An arginine on one of the target's helices sits at the heart of this site, held by acidic side chains from both halves of an antibody Fv. The target is a tetratricopeptide repeat protein from Streptomyces, possibly a single domain of it.

Target sequence: RRVLGEDHPDTLSTAFNLAIDLAELGRTEAARDLGEDTLARRRRVLGEDHPDTLKTARLLELLEATEDVPDIE

Starting antibody: VH: QVQLVQSGAEVRKPGASVTVSCKTSGYKRNSALIVWVRQAPGQGLEWMGVINSNGRYKYFAQKFKGRVTLTRDTSTSTVFMELSSLRSDDTAIYYCARETAHFYGFVFAFIIVFWGQGTLVTVSS VL: DIVMTQSPLSLPVTPGEAASISCRSSQSLEDDNGANFLDWYLQKPGQSPQLLIYLASNRATGVPHRFSGSGSGTEFTLKISRVEAEDVGVYYCMQDTGYSTFGQGTKVEIK

Co-folded model of the target and the binder:
Amino acid sequence: RRVLGEDHPDTLSTAFNLAIDLAELGRTEAARDLGEDTLARRRRVLGEDHPDTLKTARLLELLEATEDVPDIE
Amino acid sequence: QVQLVQSGAEVRKPGASVTVSCKTSGYKRNSALIVWVRQAPGQGLEWMGVINSNGRYKYFAQKFKGRVTLTRDTSTSTVFMELSSLRSDDTAIYYCARETAHFYGFVFAFIIVFWGQGTLVTVSS
Amino acid sequence: DIVMTQSPLSLPVTPGEAASISCRSSQSLEDDNGANFLDWYLQKPGQSPQLLIYLASNRATGVPHRFSGSGSGTEFTLKISRVEAEDVGVYYCMQDTGYSTFGQGTKVEIK
Repeated sequence: RRVLGEDHPDTLSTAFNLAIDLAELGRTEAARDLGEDTLARRRRVLGEDHPDTLKTARLLELLEATEDVPDIE
Repeated sequence: QVQLVQSGAEVRKPGASVTVSCKTSGYKRNSALIVWVRQAPGQGLEWMGVINSNGRYKYFAQKFKGRVTLTRDTSTSTVFMELSSLRSDDTAIYYCARETAHFYGFVFAFIIVFWGQGTLVTVSS
Repeated sequence: DIVMTQSPLSLPVTPGEAASISCRSSQSLEDDNGANFLDWYLQKPGQSPQLLIYLASNRATGVPHRFSGSGSGTEFTLKISRVEAEDVGVYYCMQDTGYSTFGQGTKVEIK
């Protein structure tokens, strides 16, 4: 039986790419929300050690602000 | 300015453990991941593992799982790498480095630009 | 883990000549968008590594244009169009698809 569309690898890749697009546009909160959902699903479908799971987890950690950012050129 | 300052050189006997510290400073958006890389004398670079800023995300190269522990102290902005059950072939310079996201069009890269100065760990009888 | 294999491991060059370094991975480094998660680093004598190329072909800030990267999937190349004395050191490819692994390194030196 085929994996349903929500958790299908292609659907998860589309969701991950959308999270990247949102982050690039400065929509950081939306990127985090979609990324967290994608991560949870990738963990379940692909496992914790799968490269796509690891890439998603690393993106979410890198989207967090670490401290106030002064005016930077 | 982003800086990673590592603790000083260490000498240990086989079977012991060693801890290297890496203190980070400076303003930087998305500077949440610290990677550890080592280099034995005359040898190449070897990726060991990564830890995020709150310590909840960690991942280790298979070779080091079970022997390497990464921890952090947020109050001092310091990451610690502990390597246990040392052998003579663990003699190396150990680097910490900061990994960030760099957006390029509609994709991103994980890039490592900022490196610590390295810490020599010598394991000898 | 993904294995990265570089060739040659030693590359003596005459200043002004071109140099080429190959890197092969045991698995494709290309994602669904066609991005290749392969970086190149240079470690000059006595220094920490420095980033040269990311995503197979993009020069990092401040890297001279004589450095270029190409390739996709499992085969990648770093080229130096005209080697200068300051380019001596060890060059590493590194995959970064979810975790990282380095190639063995290519030592470039003046002959």

Numbering runs sequentially along each chain. Antibody residues are marked VH or VL, and unmarked residues belong to the target. The central arginine, Arg58, forms salt bridges with VH Glu99 and VL Asp96. All structures here, and every gain or loss in binding, come from computation and have not been checked by experiment. Each mutant is compared with the parent, meaning the best design so far.

## VH Tyr59His

What does VH Tyr59His do in CDR-H2? The modelled interaction gets weaker. Tyrosine rests against Leu54, and the smaller, more polar histidine may cover that leucine less well. The mutant cannot be placed reliably, however, so its contacts are unknown.

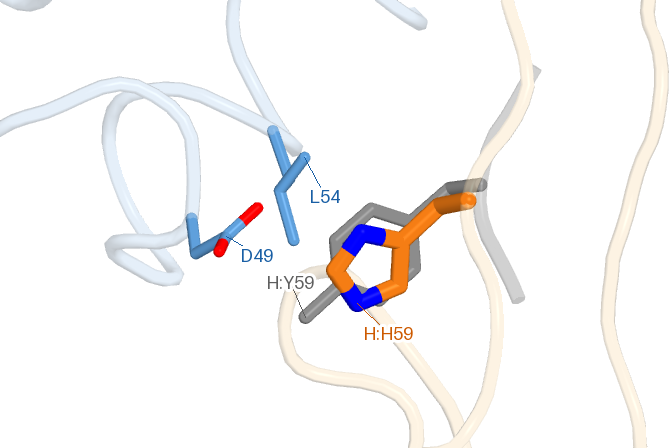
VH Tyr59His, with the old side chain gray, the new one orange, and target Asp49 and Leu54 blue. Throughout, dashed lines are the polar contacts of just the one model drawn; some don't hold up in repeat predictions, and the text doesn't count them.

## VH Phe108Leu

How does VH Phe108Leu fare in CDR-H3? Predicted affinity increases, and this mutant becomes the parent. Leucine keeps the ring's contacts with Ile20 and Leu59 and trades Phe16 for Leu62. A branched side chain seems to fit this aliphatic patch better, even though VH Arg29 loses touch with Val69.

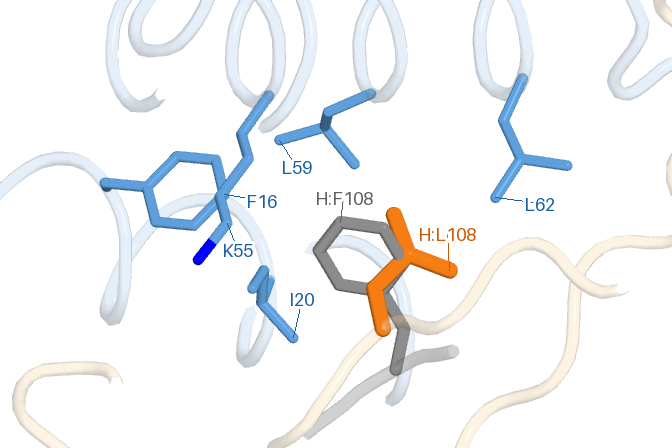
VH Phe108Leu among target Phe16, Ile20, Leu59 and Leu62.

## VH Asn54Arg

What comes of adding a charge to CDR-H2 with VH Asn54Arg? The mutant scores level with the parent and is not kept. Asparagine only grazes Glu64, whereas arginine lies against it and forms salt bridges with Glu64 and Asp68. The cost of desolvating and ordering these charges may cancel their attraction.

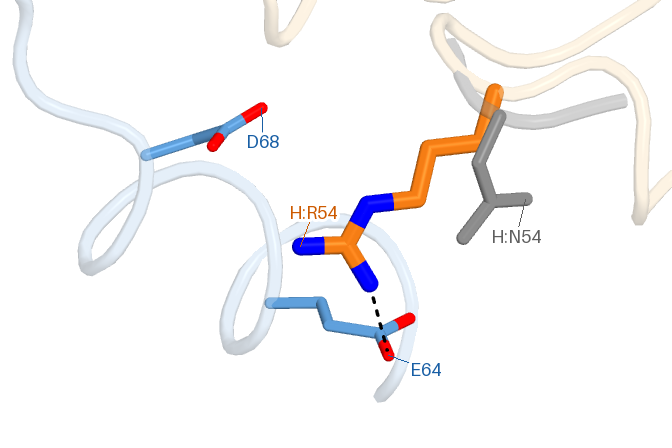
VH Asn54Arg beside target Glu64 and Asp68.

## VH Asn52Leu

How does CDR-H2 respond to VH Asn52Leu? The modelled interface deteriorates. Leucine still touches Glu61 but cannot replace asparagine's hydrogen bond to it, and VH Tyr57 comes away from Arg58. The carboxylate probably needs a polar partner here.

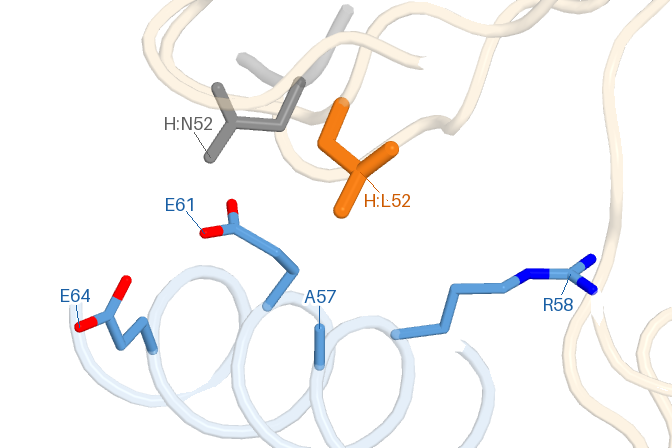
VH Asn52Leu with target Ala57, Arg58, Glu61 and Glu64.

## VH Ser53Ile, Gly55Arg and Phe106Gly

What if VH Ser53Ile and VH Gly55Arg in CDR-H2 accompany VH Phe106Gly in CDR-H3? The modelled interaction gets stronger, and all three changes are carried forward.

Where glycine had no lasting contact, VH Arg55 forms a salt bridge with Glu61 and leans on Glu64. VH position 53 has no steady partner before or after, and VH position 106 still skims Ile20 and Asp21, now also Glu24. The antibody shifts, VH Gln62 gains a hydrogen bond to Asp49, and VH Asn52 fits less closely against Glu61. The salt bridge is a plausible contributor, but no mutant isolates it.

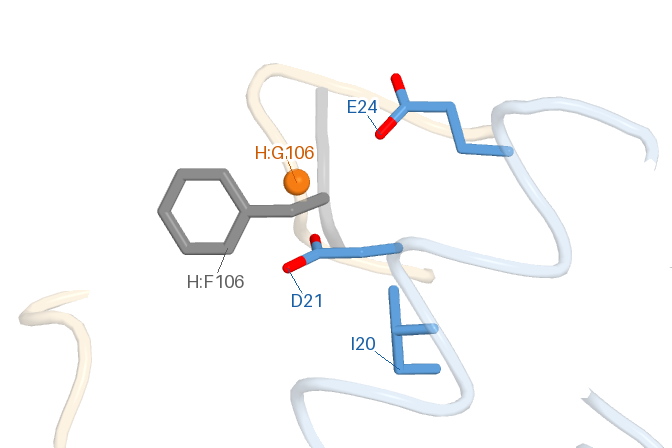
VH Phe106Gly near target Ile20, Asp21 and Glu24.

## VH Asn52Leu and Phe103Ile, VL Phe37Tyr

What results from combining VH Asn52Leu, VH Phe103Ile in CDR-H3 and VL Phe37Tyr in CDR-L1? The mutant scores below the parent.

VH Leu52 exchanges the Glu61 hydrogen bond for packing against Ala57, Arg58 and Glu61. VH Ile103 keeps Ile20 and Glu24 but loses Ala23 and Leu62, while VL Tyr37 loosens contact with Lys55. In the shifted pose, Glu61 bonds to the CDR-H2 backbone but loses its VH Arg55 salt bridge, and VH Tyr57 leaves Arg58 and Glu61. No single change can be assigned the loss.

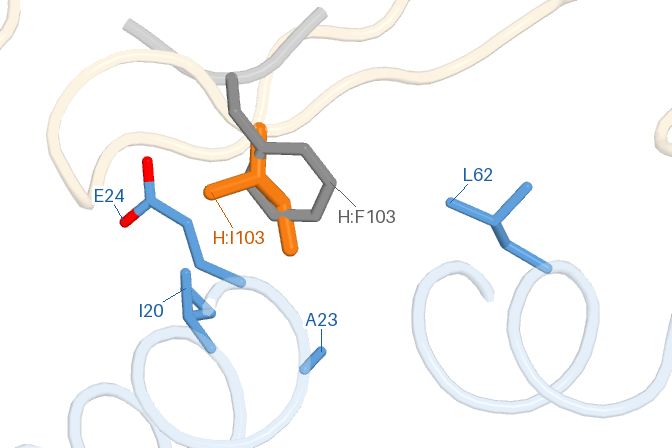
VH Phe103Ile with target Ile20, Ala23, Glu24 and Leu62.

## VH Asn30Thr

Does VH Asn30Thr in CDR-H1 make a difference? Predicted affinity is about the same, so the parent stays. Asparagine sits against Ala65, whereas threonine just brushes Leu62, suggesting that the Ala65 contact contributes little.

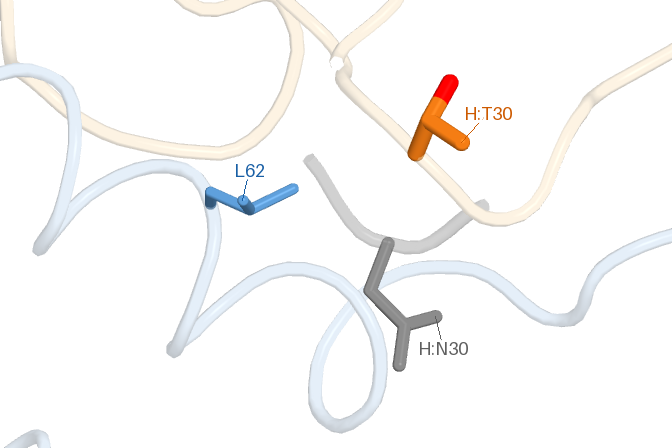
VH Asn30Thr near target Leu62, with the old binder overlaid on the new pose.

## VH Leu33Thr

What follows from VH Leu33Thr, also in CDR-H1? This mutant is inferior by the score. Leucine lightly touches Arg58 and Glu61, and threonine grazes only Glu61. The antibody moves, giving Glu61 new hydrogen bonds but breaking its VH Arg55 salt bridge and pulling VH Tyr57 off Arg58 and Glu61. Leucine may act as a spacer that positions these neighbours.

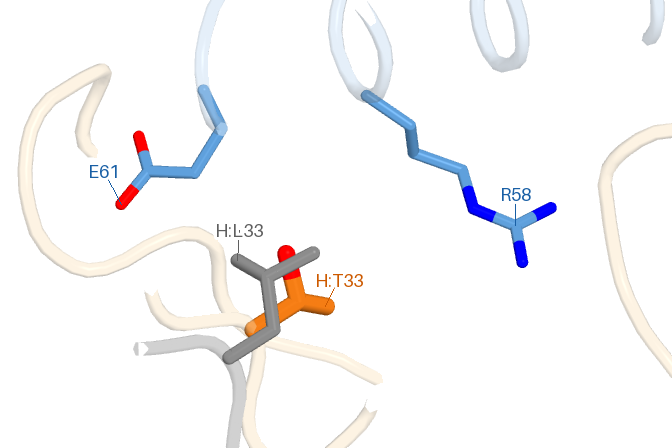
VH Leu33Thr beside target Arg58 and Glu61.

## VL Asn33Arg

What is the effect of VL Asn33Arg in CDR-L1? The modelled interface improves, making this the new parent. Asparagine hydrogen-bonds to Asn17, while arginine lies along that residue and reaches Asp21 for a salt bridge. Length and positive charge together probably explain the gain.

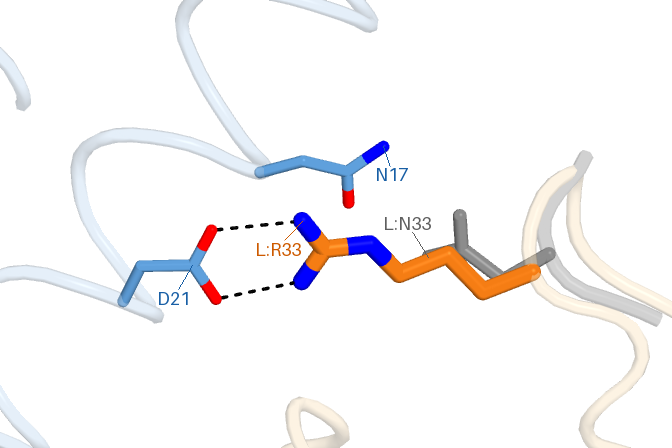
VL Asn33Arg with target Asn17 and Asp21.

## VH Asn52Leu and Gly105Arg, VL Tyr99Trp

How do VH Asn52Leu, VH Gly105Arg in CDR-H3 and VL Tyr99Trp in CDR-L3 perform together? Predicted affinity decreases.

VL Trp99 meets Pro51 where tyrosine met Leu54, and VH position 105 stays in faint contact with Glu24. VH Leu52 again swaps its Glu61 hydrogen bond for packing. Despite other new bonds to Glu61, the VH Arg55 salt bridge disappears and VH Tyr57 leaves Arg58 and Glu61. This echoes earlier VH Asn52Leu mutants, though the accompanying changes may contribute.

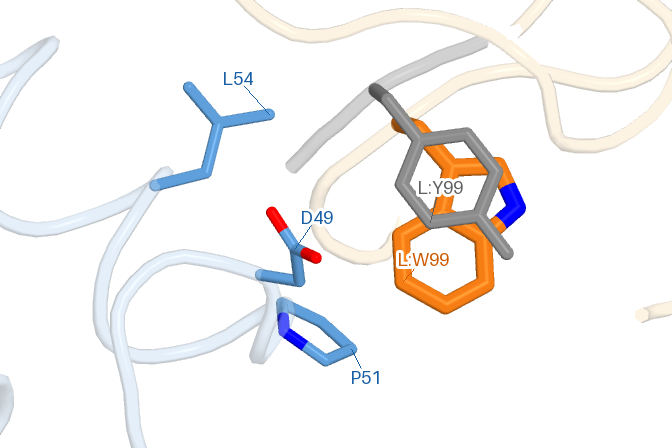
VL Tyr99Trp near target Asp49, Pro51 and Leu54.

## VL Thr97Leu

What does a more hydrophobic side chain, VL Thr97Leu, do in CDR-L3? The modelled interaction holds steady, and the change is dropped. Both residues scarcely reach Pro51 and Lys55. The lysine gains a hydrogen bond to the VL Asp96 backbone but loses VL Phe37, perhaps an even trade.

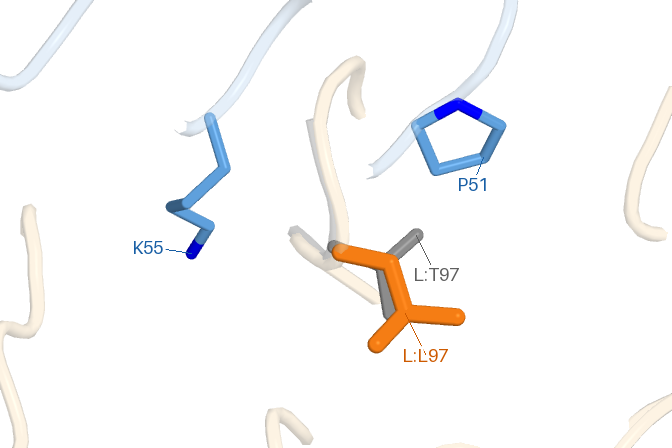
VL Thr97Leu beside target Pro51 and Lys55.

## VH Phe110Pro

How does CDR-H3 take VH Phe110Pro? The modelled interface deteriorates. Phenylalanine lies against Arg58, whereas proline meets Leu62. The pose shifts, adding some hydrophobic contacts but separating VH Tyr59 from Asp49 and VH Phe103 from Leu62. Both removing the ring beside the arginine and constraining the backbone may matter.

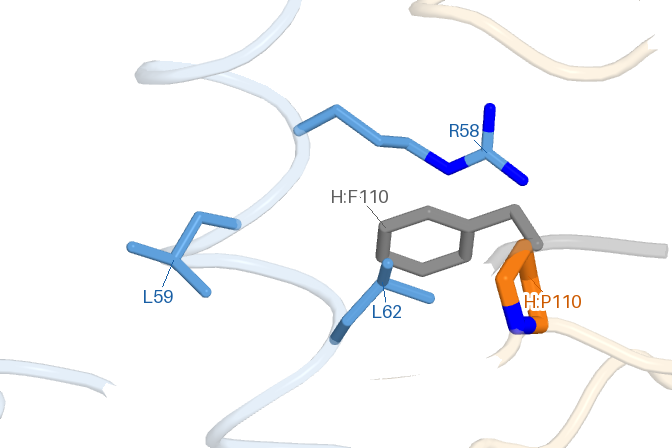
VH Phe110Pro with target Arg58, Leu59 and Leu62.

## VH Gly105Arg

What does VH Gly105Arg do alone? It scores about the same as the parent, which is retained. Like glycine, arginine hardly engages Glu24, and no salt bridge forms. The earlier combination's loss therefore more likely comes from its other changes.

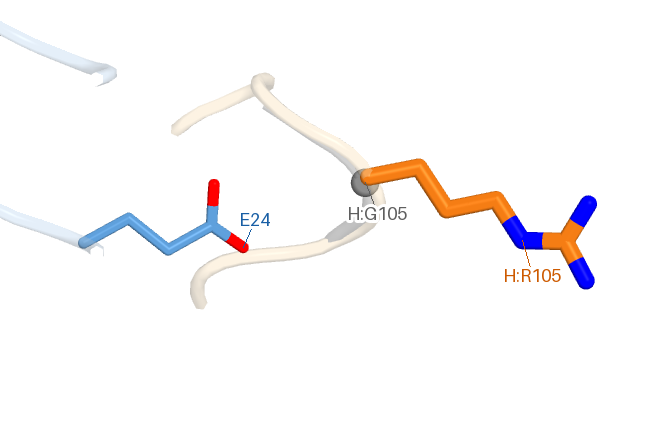
VH Gly105Arg near target Glu24.

## VH Tyr57Met

What happens with VH Tyr57Met in CDR-H2? The modelled interaction gets much weaker. Tyrosine spans Ala57, Arg58 and Glu61, but methionine keeps only Glu61, and VH Tyr59 loses its hydrogen bond to Asp49. A flexible chain apparently cannot cover this helix as the broad ring does.

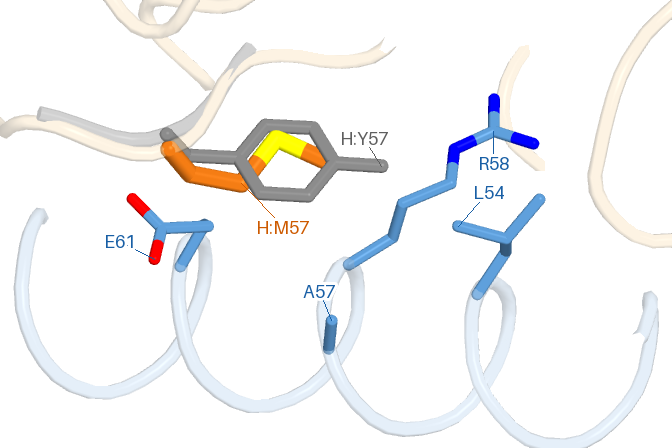
VH Tyr57Met with target Leu54, Ala57, Arg58 and Glu61.

## VL Phe37Thr

Where does VL Phe37Thr in CDR-L1 rank? It scores below the parent. Phenylalanine rests on Lys55, while threonine finds no stable partner, and the VL Gly98 backbone loses its hydrogen bond to Arg58. Threonine is probably too short to cover the lysine's hydrocarbon stem.

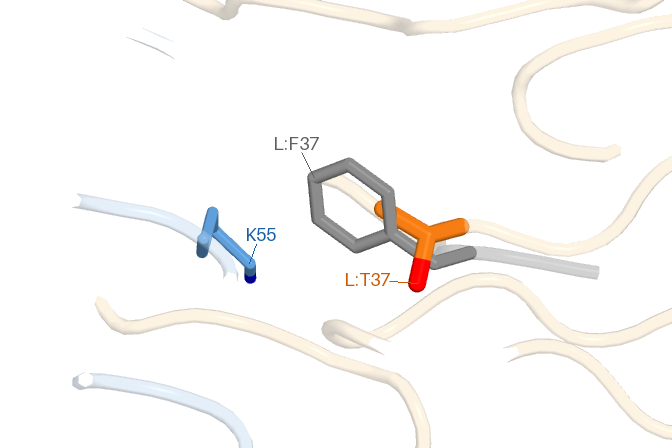
VL Phe37Thr beside target Lys55.

## VL Phe37Tyr

And VL Phe37Tyr by itself? Predicted affinity is essentially unchanged, and phenylalanine stays. Tyrosine preserves the packing against Lys55, which also gains a bond to the VL Asp96 backbone. The ring seems to be what counts, with the hydroxyl merely tolerated.

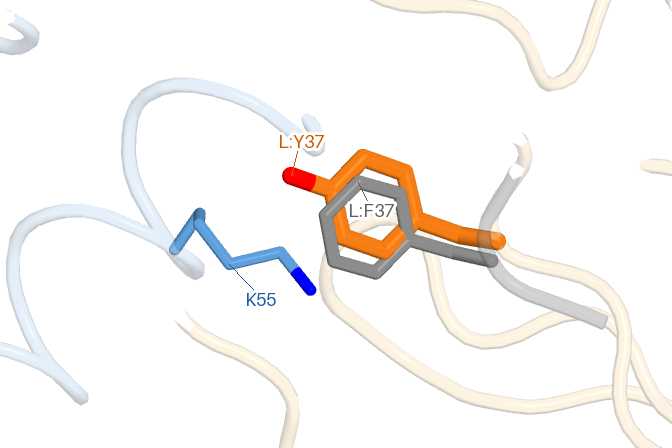
VL Phe37Tyr beside target Lys55.

## VL Arg33His

How does VL Arg33His in CDR-L1 compare? It is inferior by the score. Histidine still contacts Asn17 but, being shorter and mostly uncharged, lacks the Asp21 salt bridge. This supports the bridge as the source of arginine's advantage.

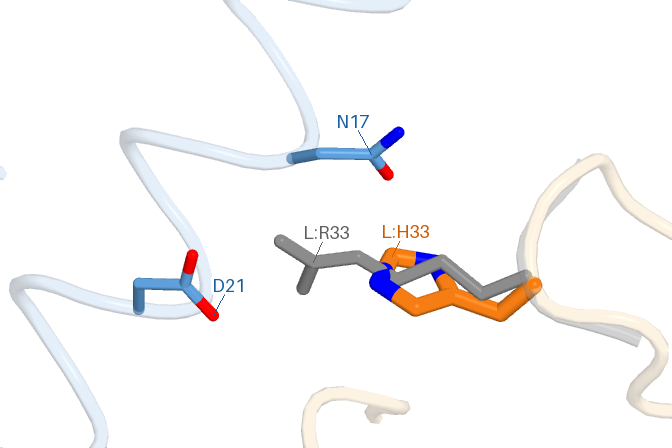
VL Arg33His with target Asn17 and Asp21.

## VH Tyr59Ile

What does VH Tyr59Ile bring to CDR-H2? Predicted affinity decreases sharply. In this parent, tyrosine hydrogen-bonds to Asp49 and presses against Asp49 and Leu54, whereas isoleucine merely skims Leu54. VL Tyr99 also loses Leu54 and VH Gly106 its backbone bond to Glu24, although VH Phe110 gains Leu62. Since histidine also scores below tyrosine, the position appears to need tyrosine's reach and hydroxyl.

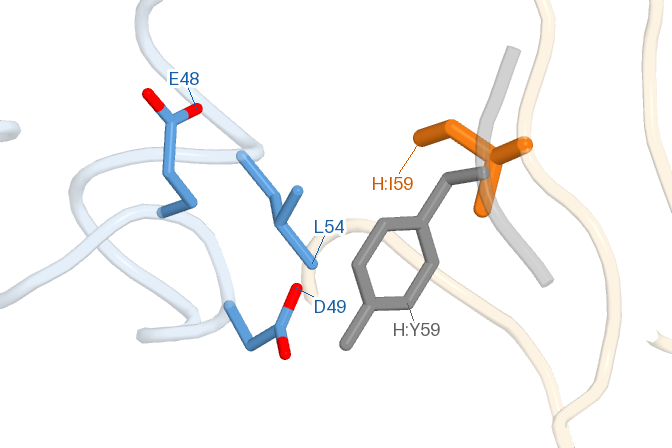
VH Tyr59Ile near target Glu48, Asp49 and Leu54.

## The resulting design

The best design is the VL Asn33Arg mutant, which also carries VH Ser53Ile, VH Gly55Arg, VH Phe106Gly and VH Phe108Leu. It scores far above the starting antibody, and its interface is predicted with confidence.

Final antibody: VH: QVQLVQSGAEVRKPGASVTVSCKTSGYKRNSALIVWVRQAPGQGLEWMGVININRRYKYFAQKFKGRVTLTRDTSTSTVFMELSSLRSDDTAIYYCARETAHFYGGVLAFIIVFWGQGTLVTVSS VL: DIVMTQSPLSLPVTPGEAASISCRSSQSLEDDRGANFLDWYLQKPGQSPQLLIYLASNRATGVPHRFSGSGSGTEFTLKISRVEAEDVGVYYCMQDTGYSTFGQGTKVEIK

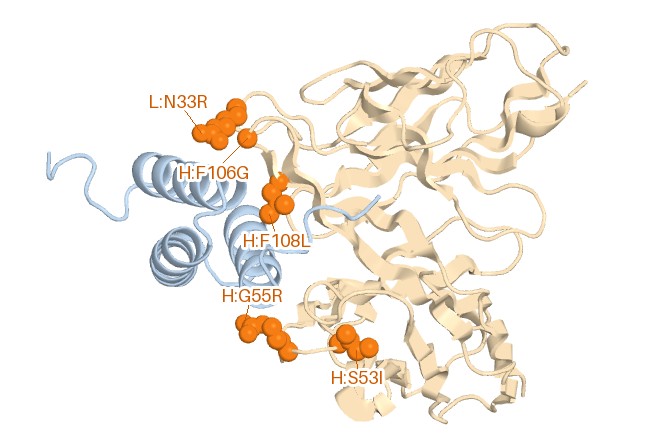
The final complex, with the target pale blue, the binder pale orange and side chains that differ from the start as orange spheres.

## What this target wants

The predictions favor aromatic rings along the Arg58 helix: VH Tyr57 across Ala57, Arg58 and Glu61, VH Tyr59 at Leu54 and nearby Asp49, VH Phe110 against Arg58, and phenylalanine or tyrosine at VL position 37 against Lys55. VH Glu99 and VL Asp96 still pair with Arg58, though no mutant tests them. Leucine is preferred to phenylalanine at VH position 108, facing Ile20, Leu59 and Leu62, and to threonine at VH position 33.

For the target's acids, the predictions favor well-placed donors and positive charges: VH Asn52 at Glu61, VL Arg33 at Asp21 and, less certainly, VH Arg55 at Glu61 and Glu64. Arginine at VH position 54 or 105 brings no predicted gain. The models argue against giving up the rings along that helix, putting leucine at VH position 52, or making any change that pulls VH Tyr57 away from Arg58.